Biochemist: The target is a DUF1176 domain-containing protein from Aurantimonadaceae: MTIRRSVFLTLAALAPLALQALPARAIDQTLPSAEEPAAEDDYMDDRSTPEQLVRSLYNAINRHEYLRAWSYFSEDSGRPDFETFAKGYETTGGVRLKLGEPTSDGAAGSIYTSVPTVIEATGTDGAVRVFTGCYVTRFVQPANQATPPFVPLQIDKSTLRPARTKFDETSGDCPAGGE

The starting nanobody, numbered sequentially: EVQLLESGGGLVQAGDSLRLSCAASGRTYSINVVGWFRQAPGKEREFVAAIYWSGDDTYYADSVKGRFTISRDNAKNTVYLQMNSLKPEDTAIYYCAAQVLVFGFLHPEPELFLYWGQGTQVTVSS

Predicted complex (target, then binder):
Amino acid sequence: MTIRRSVFLTLAALAPLALQALPARAIDQTLPSAEEPAAEDDYMDDRSTPEQLVRSLYNAINRHEYLRAWSYFSEDSGRPDFETFAKGYETTGGVRLKLGEPTSDGAAGSIYTSVPTVIEATGTDGAVRVFTGCYVTRFVQPANQATPPFVPLQIDKSTLRPARTKFDETSGDCPAGGE
Amino acid sequence: EVQLLESGGGLVQAGDSLRLSCAASGRTYSINVVGWFRQAPGKEREFVAAIYWSGDDTYYADSVKGRFTISRDNAKNTVYLQMNSLKPEDTAIYYCAAQVLVFGFLHPEPELFLYWGQGTQVTVSS
């Protein structure tokens, strides 16, 4: 009459195996689950004013929407082809924008608006540069456009140069040359 | 659109100076950067120097820094490359080129320059 005491040894083998299944969950908690907030700008496509057009340009650049950015320039602006334009921004990590008080003049059935502009470009390597200058927009009155293609409010010219001062201390500069 | 015309190339002795000119015409108000590139026999085209069209910021390749000076005359729509202390290694065809947009940072890649001149030969004999 042997015997049944040998069966009780099976209970000790179950506890160690359950614990080793859980370490994978602890490793998941050490993974970067929370994205660093590189808050992307909300989509903005606003051609209603010269200032909003320039803001929409840099909104597109900051969102990496280079076809939309390219589309804001007129063919007469001297913009390169799209592929060249997009390549020109491949080392740009982000751009801060500051606009000054615009001025407008009429010429040859268009309204030209000069928008004083400051940008701070941050490279993908973290380098920072400040640029100052001007965007000029052209508005061909939509009511006077009777034949395709429709010409929207567009950037006609850009003149930017490195600033000597920090972004917060820099003002945009529109030369009087277009007048 | 934009036309670029180089001049001032030639044959010189090592240690001499030479000034290249790049005259821009057409829609020059659309230019943001003018640069110089060079191509030596059997080599790829390389960046030499650049200047912003508006303002005075300049950039140089390490091989020419301290010897070459880029400058601009706004009244003439002309960019100059003053080349001092010339070496046989400076022998190349020199090209003027223009970027239309400021891309935040200067990109010395030839593909990003939309307009090109025909080139001017510089030969430096020892």
């Amino acid at each position: 009459m042997t015997i049944r005491r040998s069966v009780f040894l099976t209970l000790a083998a179950l506890a160690p195996l359950a614990l080793q299944a859980l370490p994978a969950r602890a490793i998941d908690q050490t993974l970067p689950s929370a994205e660093e907030p590189a808050a992307e700008d909300d989509y903005m496509d606003d051609r209603s004013t010269p200032e909003q057009l320039v803001r929409s340009l840099y909104n597109a650049i900051n969102r990496h929407e280079y076809l939309r950015a390219w589309s804001y320039f007129s063919e007469d602006s001297g913009r390169p082809d799209f592929e060249t334009f997009a390549k020109g921004y491949e080392t740009t990590g982000g751009v801060r924008l500051k606009l000054g008080e615009p001025t407008s003049d009429g010429a040859a059935g268009s309204i030209y608006t000069s928008v004083p502009t400051v940008i701070e470009a941050t490279g993908t390597d973290g380098a920072v540069r400040v640029f100052t200058g001007c965007y000029v927009t052209r508005f061909v009155q939509p009511a006077n456009q009777a034949t395709p293609p429709f010409v929207p409010l567009q950037i006609d010219k850009s003149t930017l140069r490195p600033a000597r001062t920090k972004f917060d201390e820099t003002s945009g500069d529109c030369p009087a040359g277009g007048e | 659109e934009v036309q670029l015309l180089e001049s001032g190339g030639g044959l010189v002795q090592a240690g001499d100076s030479l000034r290249l000119s790049c005259a821009a015409s057409g829609r020059t108000y659309s230019i943001n950067v003018v640069g110089w590139f060079r191509q030596a026999p059997g080599k790829e085209r390389e960046f030499v120097a650049a200047i912003y069209w508006s303002g005075d910021d300049t950039y140089y390749a390490d091989s020419v820094k301290g010897r070459f000076t880029i400058s601009r005359d706004n009244a003439k729509n002309t960019v100059y490359l003053q080349m001092n202390s010339l070496k046989p290694e400076d022998t190349a065809i020199y090209y003027c080129a223009a970027q239309v947009l400021v891309f935040g940072f200067l990109h010395p890649e030839p593909e990003l320059f939309l307009y090109w001149g025909q080139g001017t030969q510089v030969t430096v004999s020892s």

Structural biologist: All structures here are computed, and every binding outcome is judged from those models rather than measured.

Biochemist: Do the binder swaps Y52L and S54D make a better binder?

Structural biologist: No, a worse one, by prediction. In CDR2, Tyr52 packs against the target's Phe131 and Pro162, and Ser54 against its Arg161. Aspartate might seem suited to an arginine neighbor, but the variant has no reliable pose to inspect.

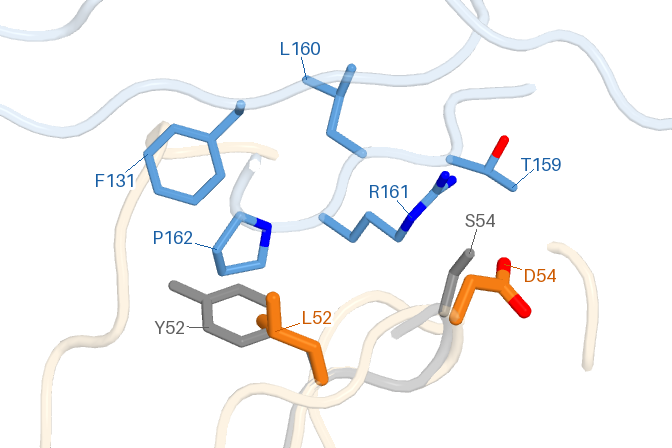
Y52L and S54D overlaid on the earlier pose, with old side chains gray, new ones orange, and target residues, including Phe131, Arg161 and Pro162, blue. Here and below, any dashes link polar atoms that lie close in one sampled model; a bond that most other predictions lack is treated as absent in the text.

Biochemist: What would you expect from Y52V with L114W?

Structural biologist: Probably weaker binding. Valine removes the ring at 52, while tryptophan adds bulk where CDR3's Leu114 only grazes the target's Gly78, Arg79 and Pro80. The placement becomes uncertain, and either swap could be responsible.

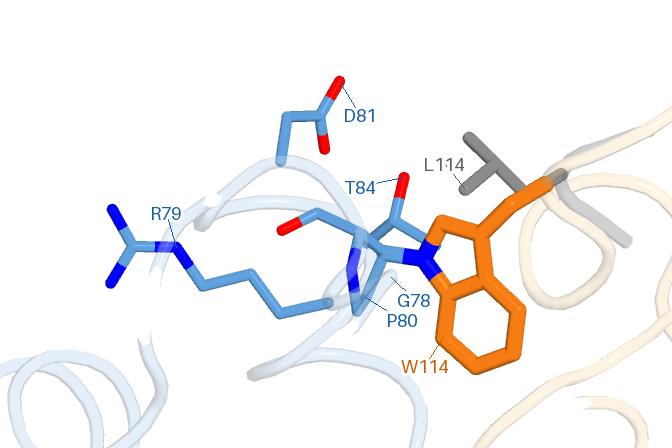
L114W beside target Gly78, Arg79 and Pro80.

Biochemist: What's the verdict on Y52L with F103N?

Structural biologist: Unfavorable: weaker predicted binding, without a dependable pose. CDR3's Phe103 lies against Phe85, Gly88 and Tyr89 on a target helix. A small polar amide plausibly suits that aromatic surface poorly, though Tyr52 is lost too.

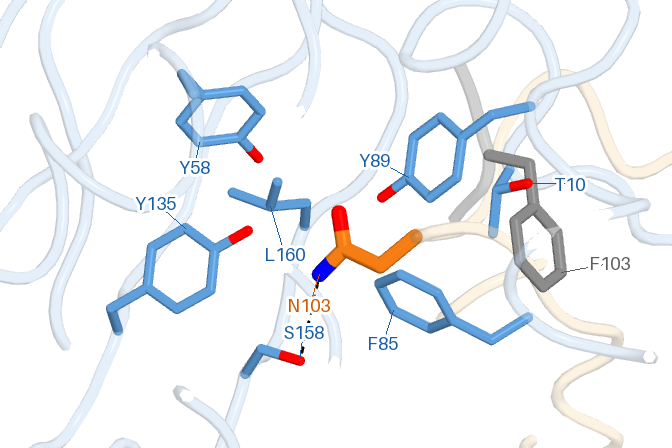
F103N with target Phe85, Tyr89 and Tyr135.

Biochemist: Claim: the Y52R, F105L variant and the incumbent bind about equally. True or false?

Structural biologist: False; the variant is predicted to bind worse. CDR3's Phe105 covers the target's Ala121, Thr122, Gly123 and Arg129. Leucine lacks its flat face, and Arg52 would bring positive charge near the target's Arg161. Without a trustworthy pose, both explanations are conjecture.

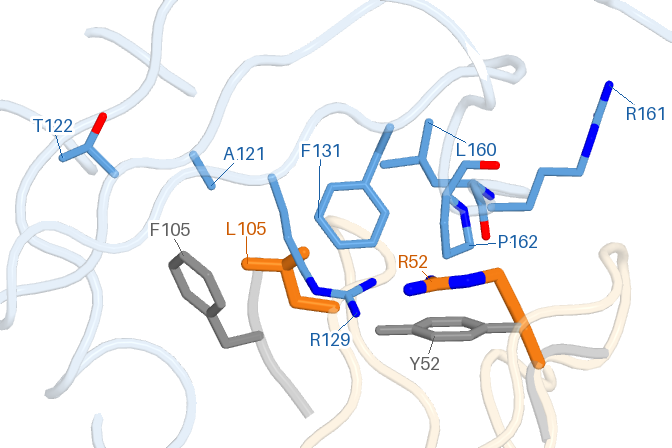
F105L and Y52R overlaid on the earlier pose, with target Ala121, Arg129, Phe131 and Arg161.

Biochemist: Would Y59N tighten or loosen the grip?

Structural biologist: Neither, likely. Neither residue at this CDR2 position keeps contact with the target. The binder's Asn32 loses its hydrogen bonds to the target's Ser158 and Leu160 backbone, yet the prediction hardly moves. The incumbent stays.

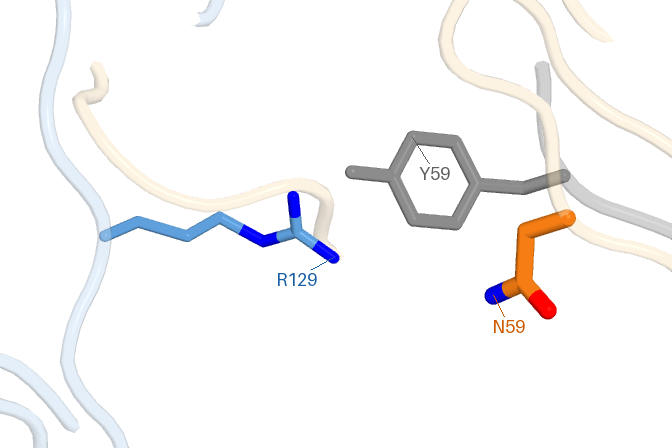
Y59N with target Arg129.

Biochemist: Is N32D with G55P harmful or helpful?

Structural biologist: Harmful, in the model, with no convincing pose. CDR1's Asn32 bonds to the backbone of a target strand, and aspartate lacks its hydrogen-bond donor. Proline could also strain CDR2, where Gly55 just brushes the target's Arg161.

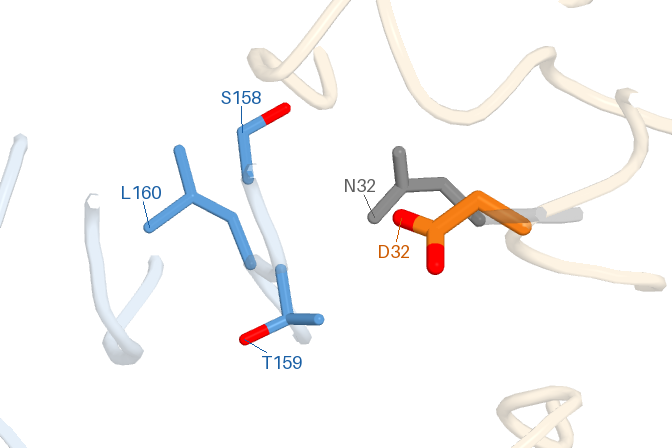
N32D beside target Ser158, Thr159 and Leu160.

Biochemist: Do Y59W and L112T improve the binder?

Structural biologist: No, predicted binding weakens and the pose is unresolved. Tyr59 has no steady contact to lose, but CDR3's Leu112 rests on the target helix at Thr84 and Gly88. Threonine may be too short there, though the bulky tryptophan could also interfere.

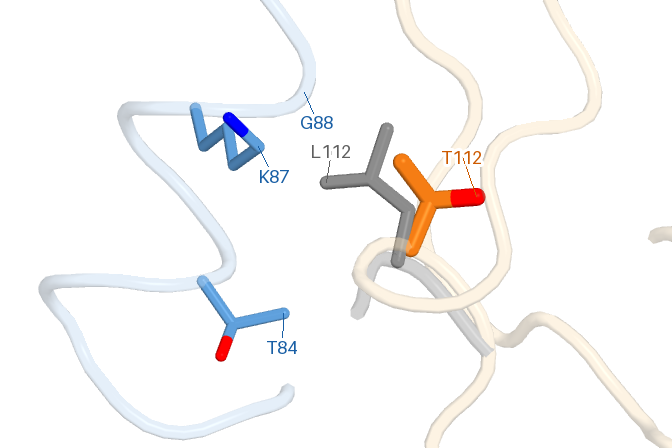
L112T overlaid on the earlier pose, with target Thr84, Lys87 and Gly88.

Biochemist: What should F103T with E111Y do to binding?

Structural biologist: Probably weaken it. Threonine removes the ring that meets the target's Phe85 and Tyr89, while tyrosine replaces a CDR3 glutamate that skims its Thr84 and Lys87. No firm pose emerges, so lost packing is only a suspicion.

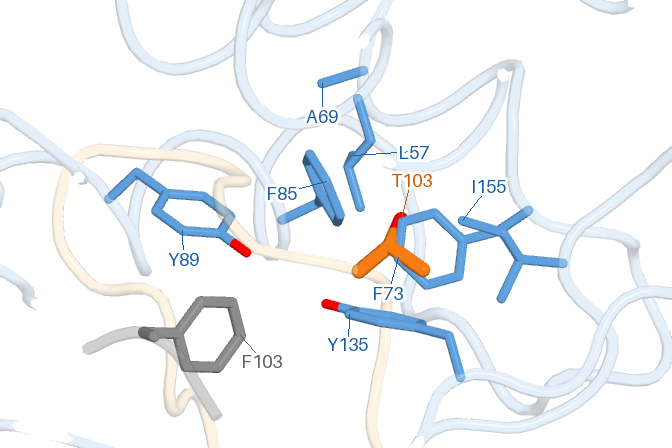
F103T with target Phe73, Phe85 and Tyr89.

Biochemist: And the verdict on Y29S with E109K?

Structural biologist: Favorable: much stronger predicted binding, making this design the incumbent. CDR1's Tyr29 packs on the target's Lys157, which serine only brushes, and the binder's Arg27 gains a salt bridge and a backbone hydrogen bond with target Asp156. Perhaps the smaller residue makes room. In CDR3, Glu109 has no steady partner, whereas lysine pairs with the target's Glu90, despite the like charge of its Lys87 nearby. Either swap could drive the gain.

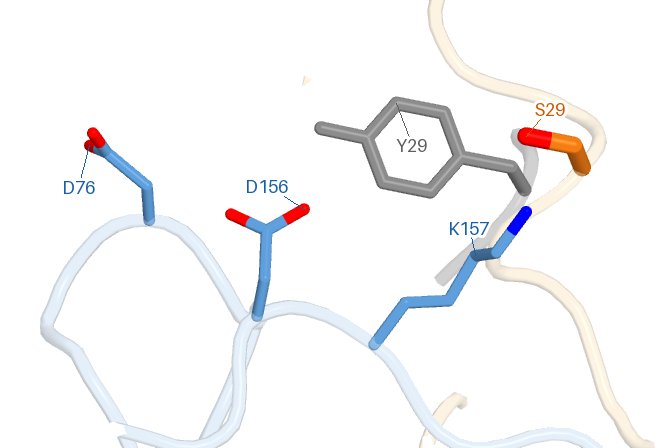
Y29S with target Asp76, Asp156 and Lys157.

Biochemist: Claim: the V102M variant binds about as well as this incumbent. True or false?

Structural biologist: False; it is expected to bind worse. Both CDR3 side chains touch the target's Phe131 and Leu160. The binder's Phe103 gains target Pro80 but loses a backbone hydrogen bond to Thr92, and the binder's Tyr52 leaves Phe131. The longer, more flexible methionine may unsettle its neighbors.

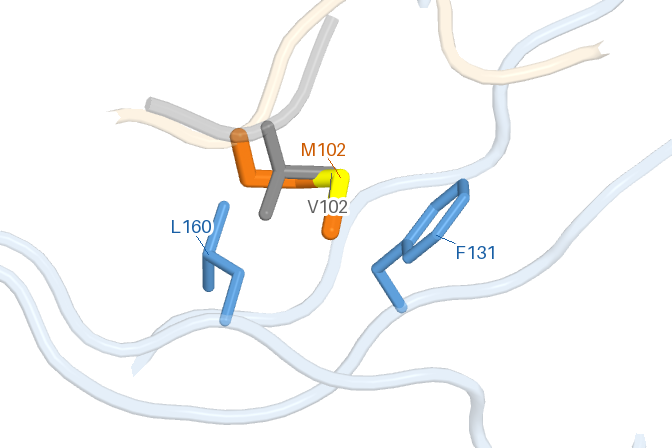
V102M with target Phe131 and Leu160.

Biochemist: Would L101A tighten or loosen the grip?

Structural biologist: Neither, by prediction, so it isn't kept. CDR3's Leu101 packs against the target's Phe73, Arg79, Pro80 and Phe85. With alanine the pose shifts: its backbone bonds to target Ser158, and the binder's Val102 takes over Phe73, Arg79 and Pro80. That may offset losing both the leucine and the binder Arg27's links to target Asp156.

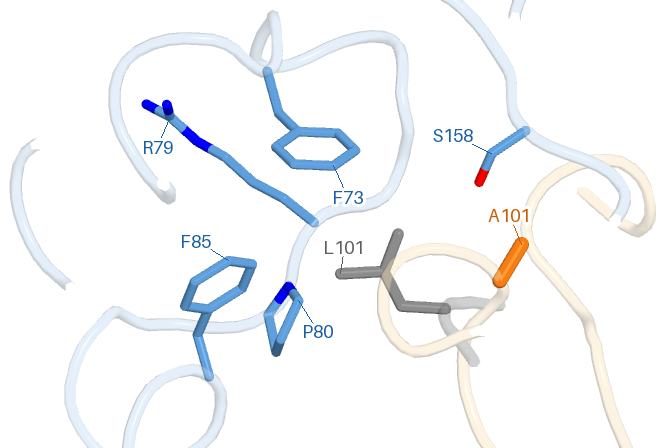
L101A with target Phe73, Pro80, Phe85 and Ser158.

Biochemist: Is G104P harmful or helpful?

Structural biologist: Very helpful, in the model, and it joins the incumbent. CDR3's Gly104 hardly reaches the target's Ala121 and Phe131. Proline packs against both and against Tyr89, and its backbone hydrogen-bonds to Arg129. The binder's Phe105 also gains packing on target Thr92 and Ala121. I infer that proline fills a hydrophobic gap and stiffens the loop.

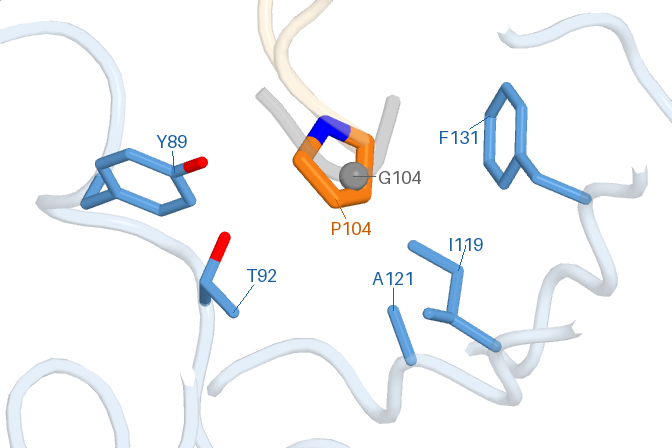
G104P among target Tyr89, Ala121 and Phe131.

Biochemist: Do V102P and L114Q make a better binder?

Structural biologist: Yes, predicted binding improves, and both carry forward. Pro102 keeps valine's contact with target Leu160 and trades Phe131 for Phe73 and Ser158. Position 114 moves from target Gly78 to Pro80. The binder's Pro104 gains target Thr92 but loses its bond to Arg129, and the binder's Phe103 leaves Phe85. A compact, rigid residue may suit 102, though glutamine could share the credit.

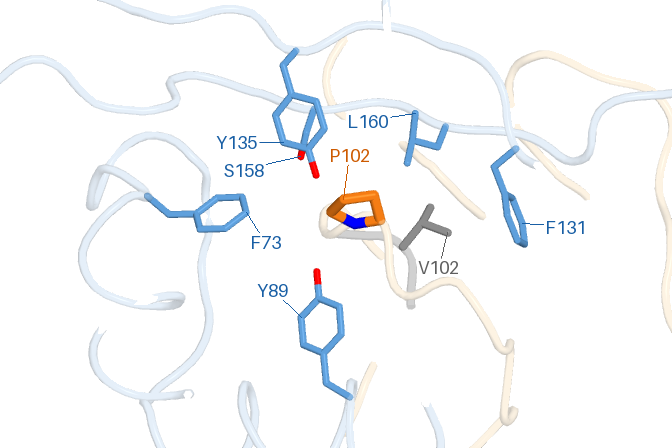
V102P with target Phe73, Ser158 and Leu160.

Biochemist: What do you expect from S30G with Y52L?

Structural biologist: Probably much weaker binding. CDR1's Ser30 packs on the target's Lys157, while glycine merely skims Ser158 and Thr159. Leu52 retains target Pro162 but loses tyrosine's contact with Arg161. Every design replacing Tyr52 has fared worse, suggesting its broad ring matters, although it never changes alone.

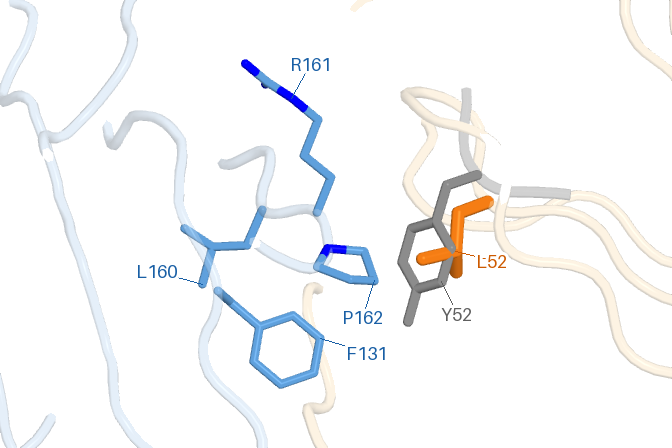
Y52L with target Arg161 and Pro162.

Biochemist: What's the verdict on F103S with L112G?

Structural biologist: Unfavorable: far weaker predicted binding. Phe103 covers the target's Gly88 and Tyr89, but serine only grazes Gly88. Leu112 covers its Thr84, Lys87 and Gly88, while glycine holds nothing steadily. A helix glycine leaves a flat patch for large side chains, and these swaps presumably uncover it.

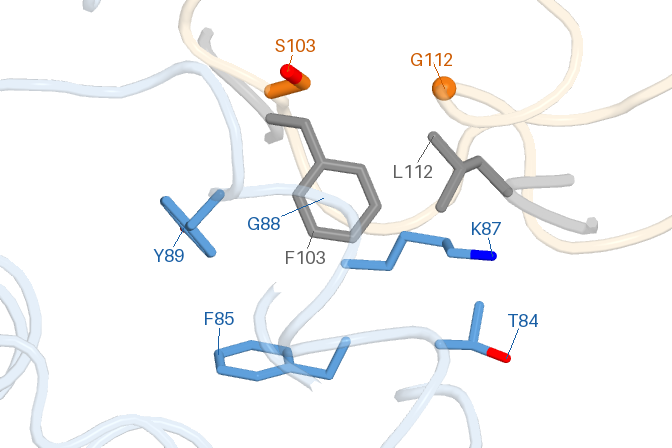
F103S and L112G beside target Thr84, Lys87, Gly88 and Tyr89.

Biochemist: Claim: the N32Q, V100T variant matches the incumbent. True or false?

Structural biologist: False; modelled binding is far worse. Glutamine keeps Asn32's hydrogen bond to the target's Leu160 backbone but loses the Ser158 bond and Thr159 packing, perhaps by overreaching. In CDR3, Val100 packs on target Gly78, which the more polar threonine scarcely meets. The Y59N design tolerates losing Asn32's bonds, so they may not explain everything.

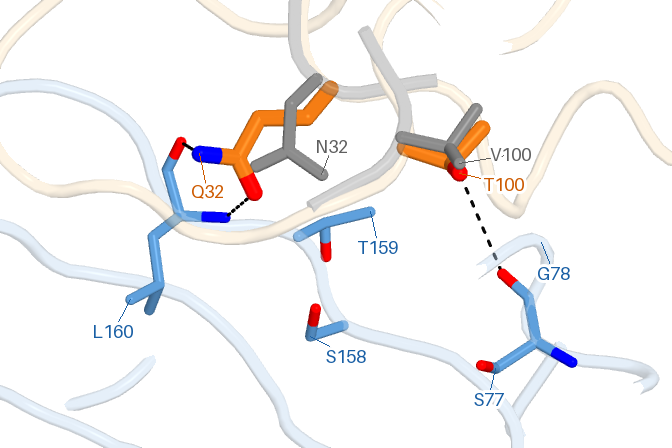
N32Q and V100T with target Gly78, Ser158 and Leu160.

Biochemist: Would L101S with F105V tighten or loosen the grip?

Structural biologist: Loosen it greatly, by prediction. Ser101 keeps target Pro80 but loses leucine's Phe73 and Phe85. Val105 gives up the ring's whole patch, target Thr92, Ala121, Thr122, Gly123 and Arg129, and just brushes Phe131. Since alanine is tolerated at 101 in an earlier design, I suspect the lost ring, though serine's polarity could contribute.

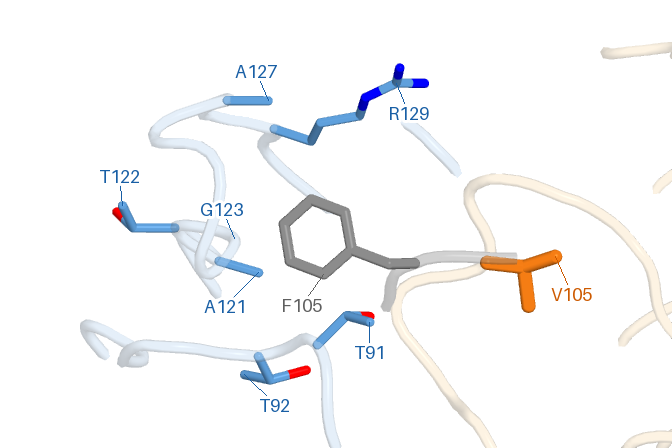
F105V with target Thr92, Ala121, Gly123 and Arg129.

Biochemist: Which design is best overall?

Structural biologist: The one carrying Y29S, V102P, G104P, E109K and L114Q, with a confident modelled interface and far stronger predicted binding than the start: EVQLLESGGGLVQAGDSLRLSCAASGRTSSINVVGWFRQAPGKEREFVAAIYWSGDDTYYADSVKGRFTISRDNAKNTVYLQMNSLKPEDTAIYYCAAQVLPFPFLHPKPELFQYWGQGTQVTVSS

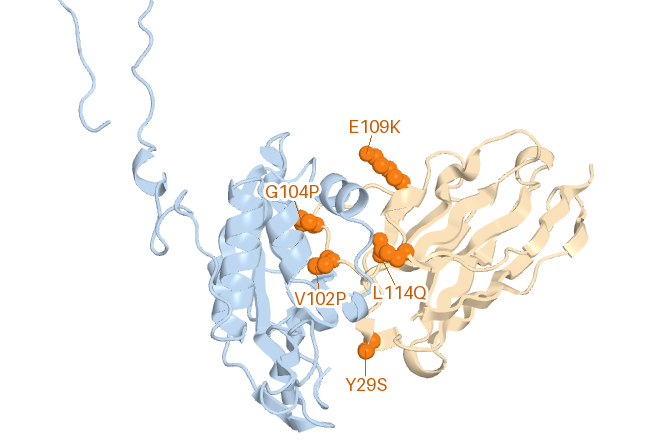
The final complex, target pale blue and binder pale orange, with side chains that differ from the start as orange spheres.

Biochemist: So what does this target want from a binder?

Structural biologist: The predictions favor a hydrophobic, proline-stiffened CDR3. Proline at 104, against the target's Tyr89, Ala121 and Phe131, has the clearest support, with another at 102 against its Phe73 and Leu160. They favor phenylalanine at 103 and leucine at 112 over the target helix, and phenylalanine at 105 across its Ala121 to Gly123.

Around that core, they favor Tyr52 on the target's Arg161 and Pro162, an Asn32 amide along its strand backbone, small serines at 29 and 30, and positive charges at 27 and 109 facing its Asp156 and Glu90. Positions 59 and 101 show some tolerance. They disfavor methionine at 102, replacing Tyr52 or Asn32, and shrinking 103, 105 or 112, although all but the methionine warning rest on paired swaps.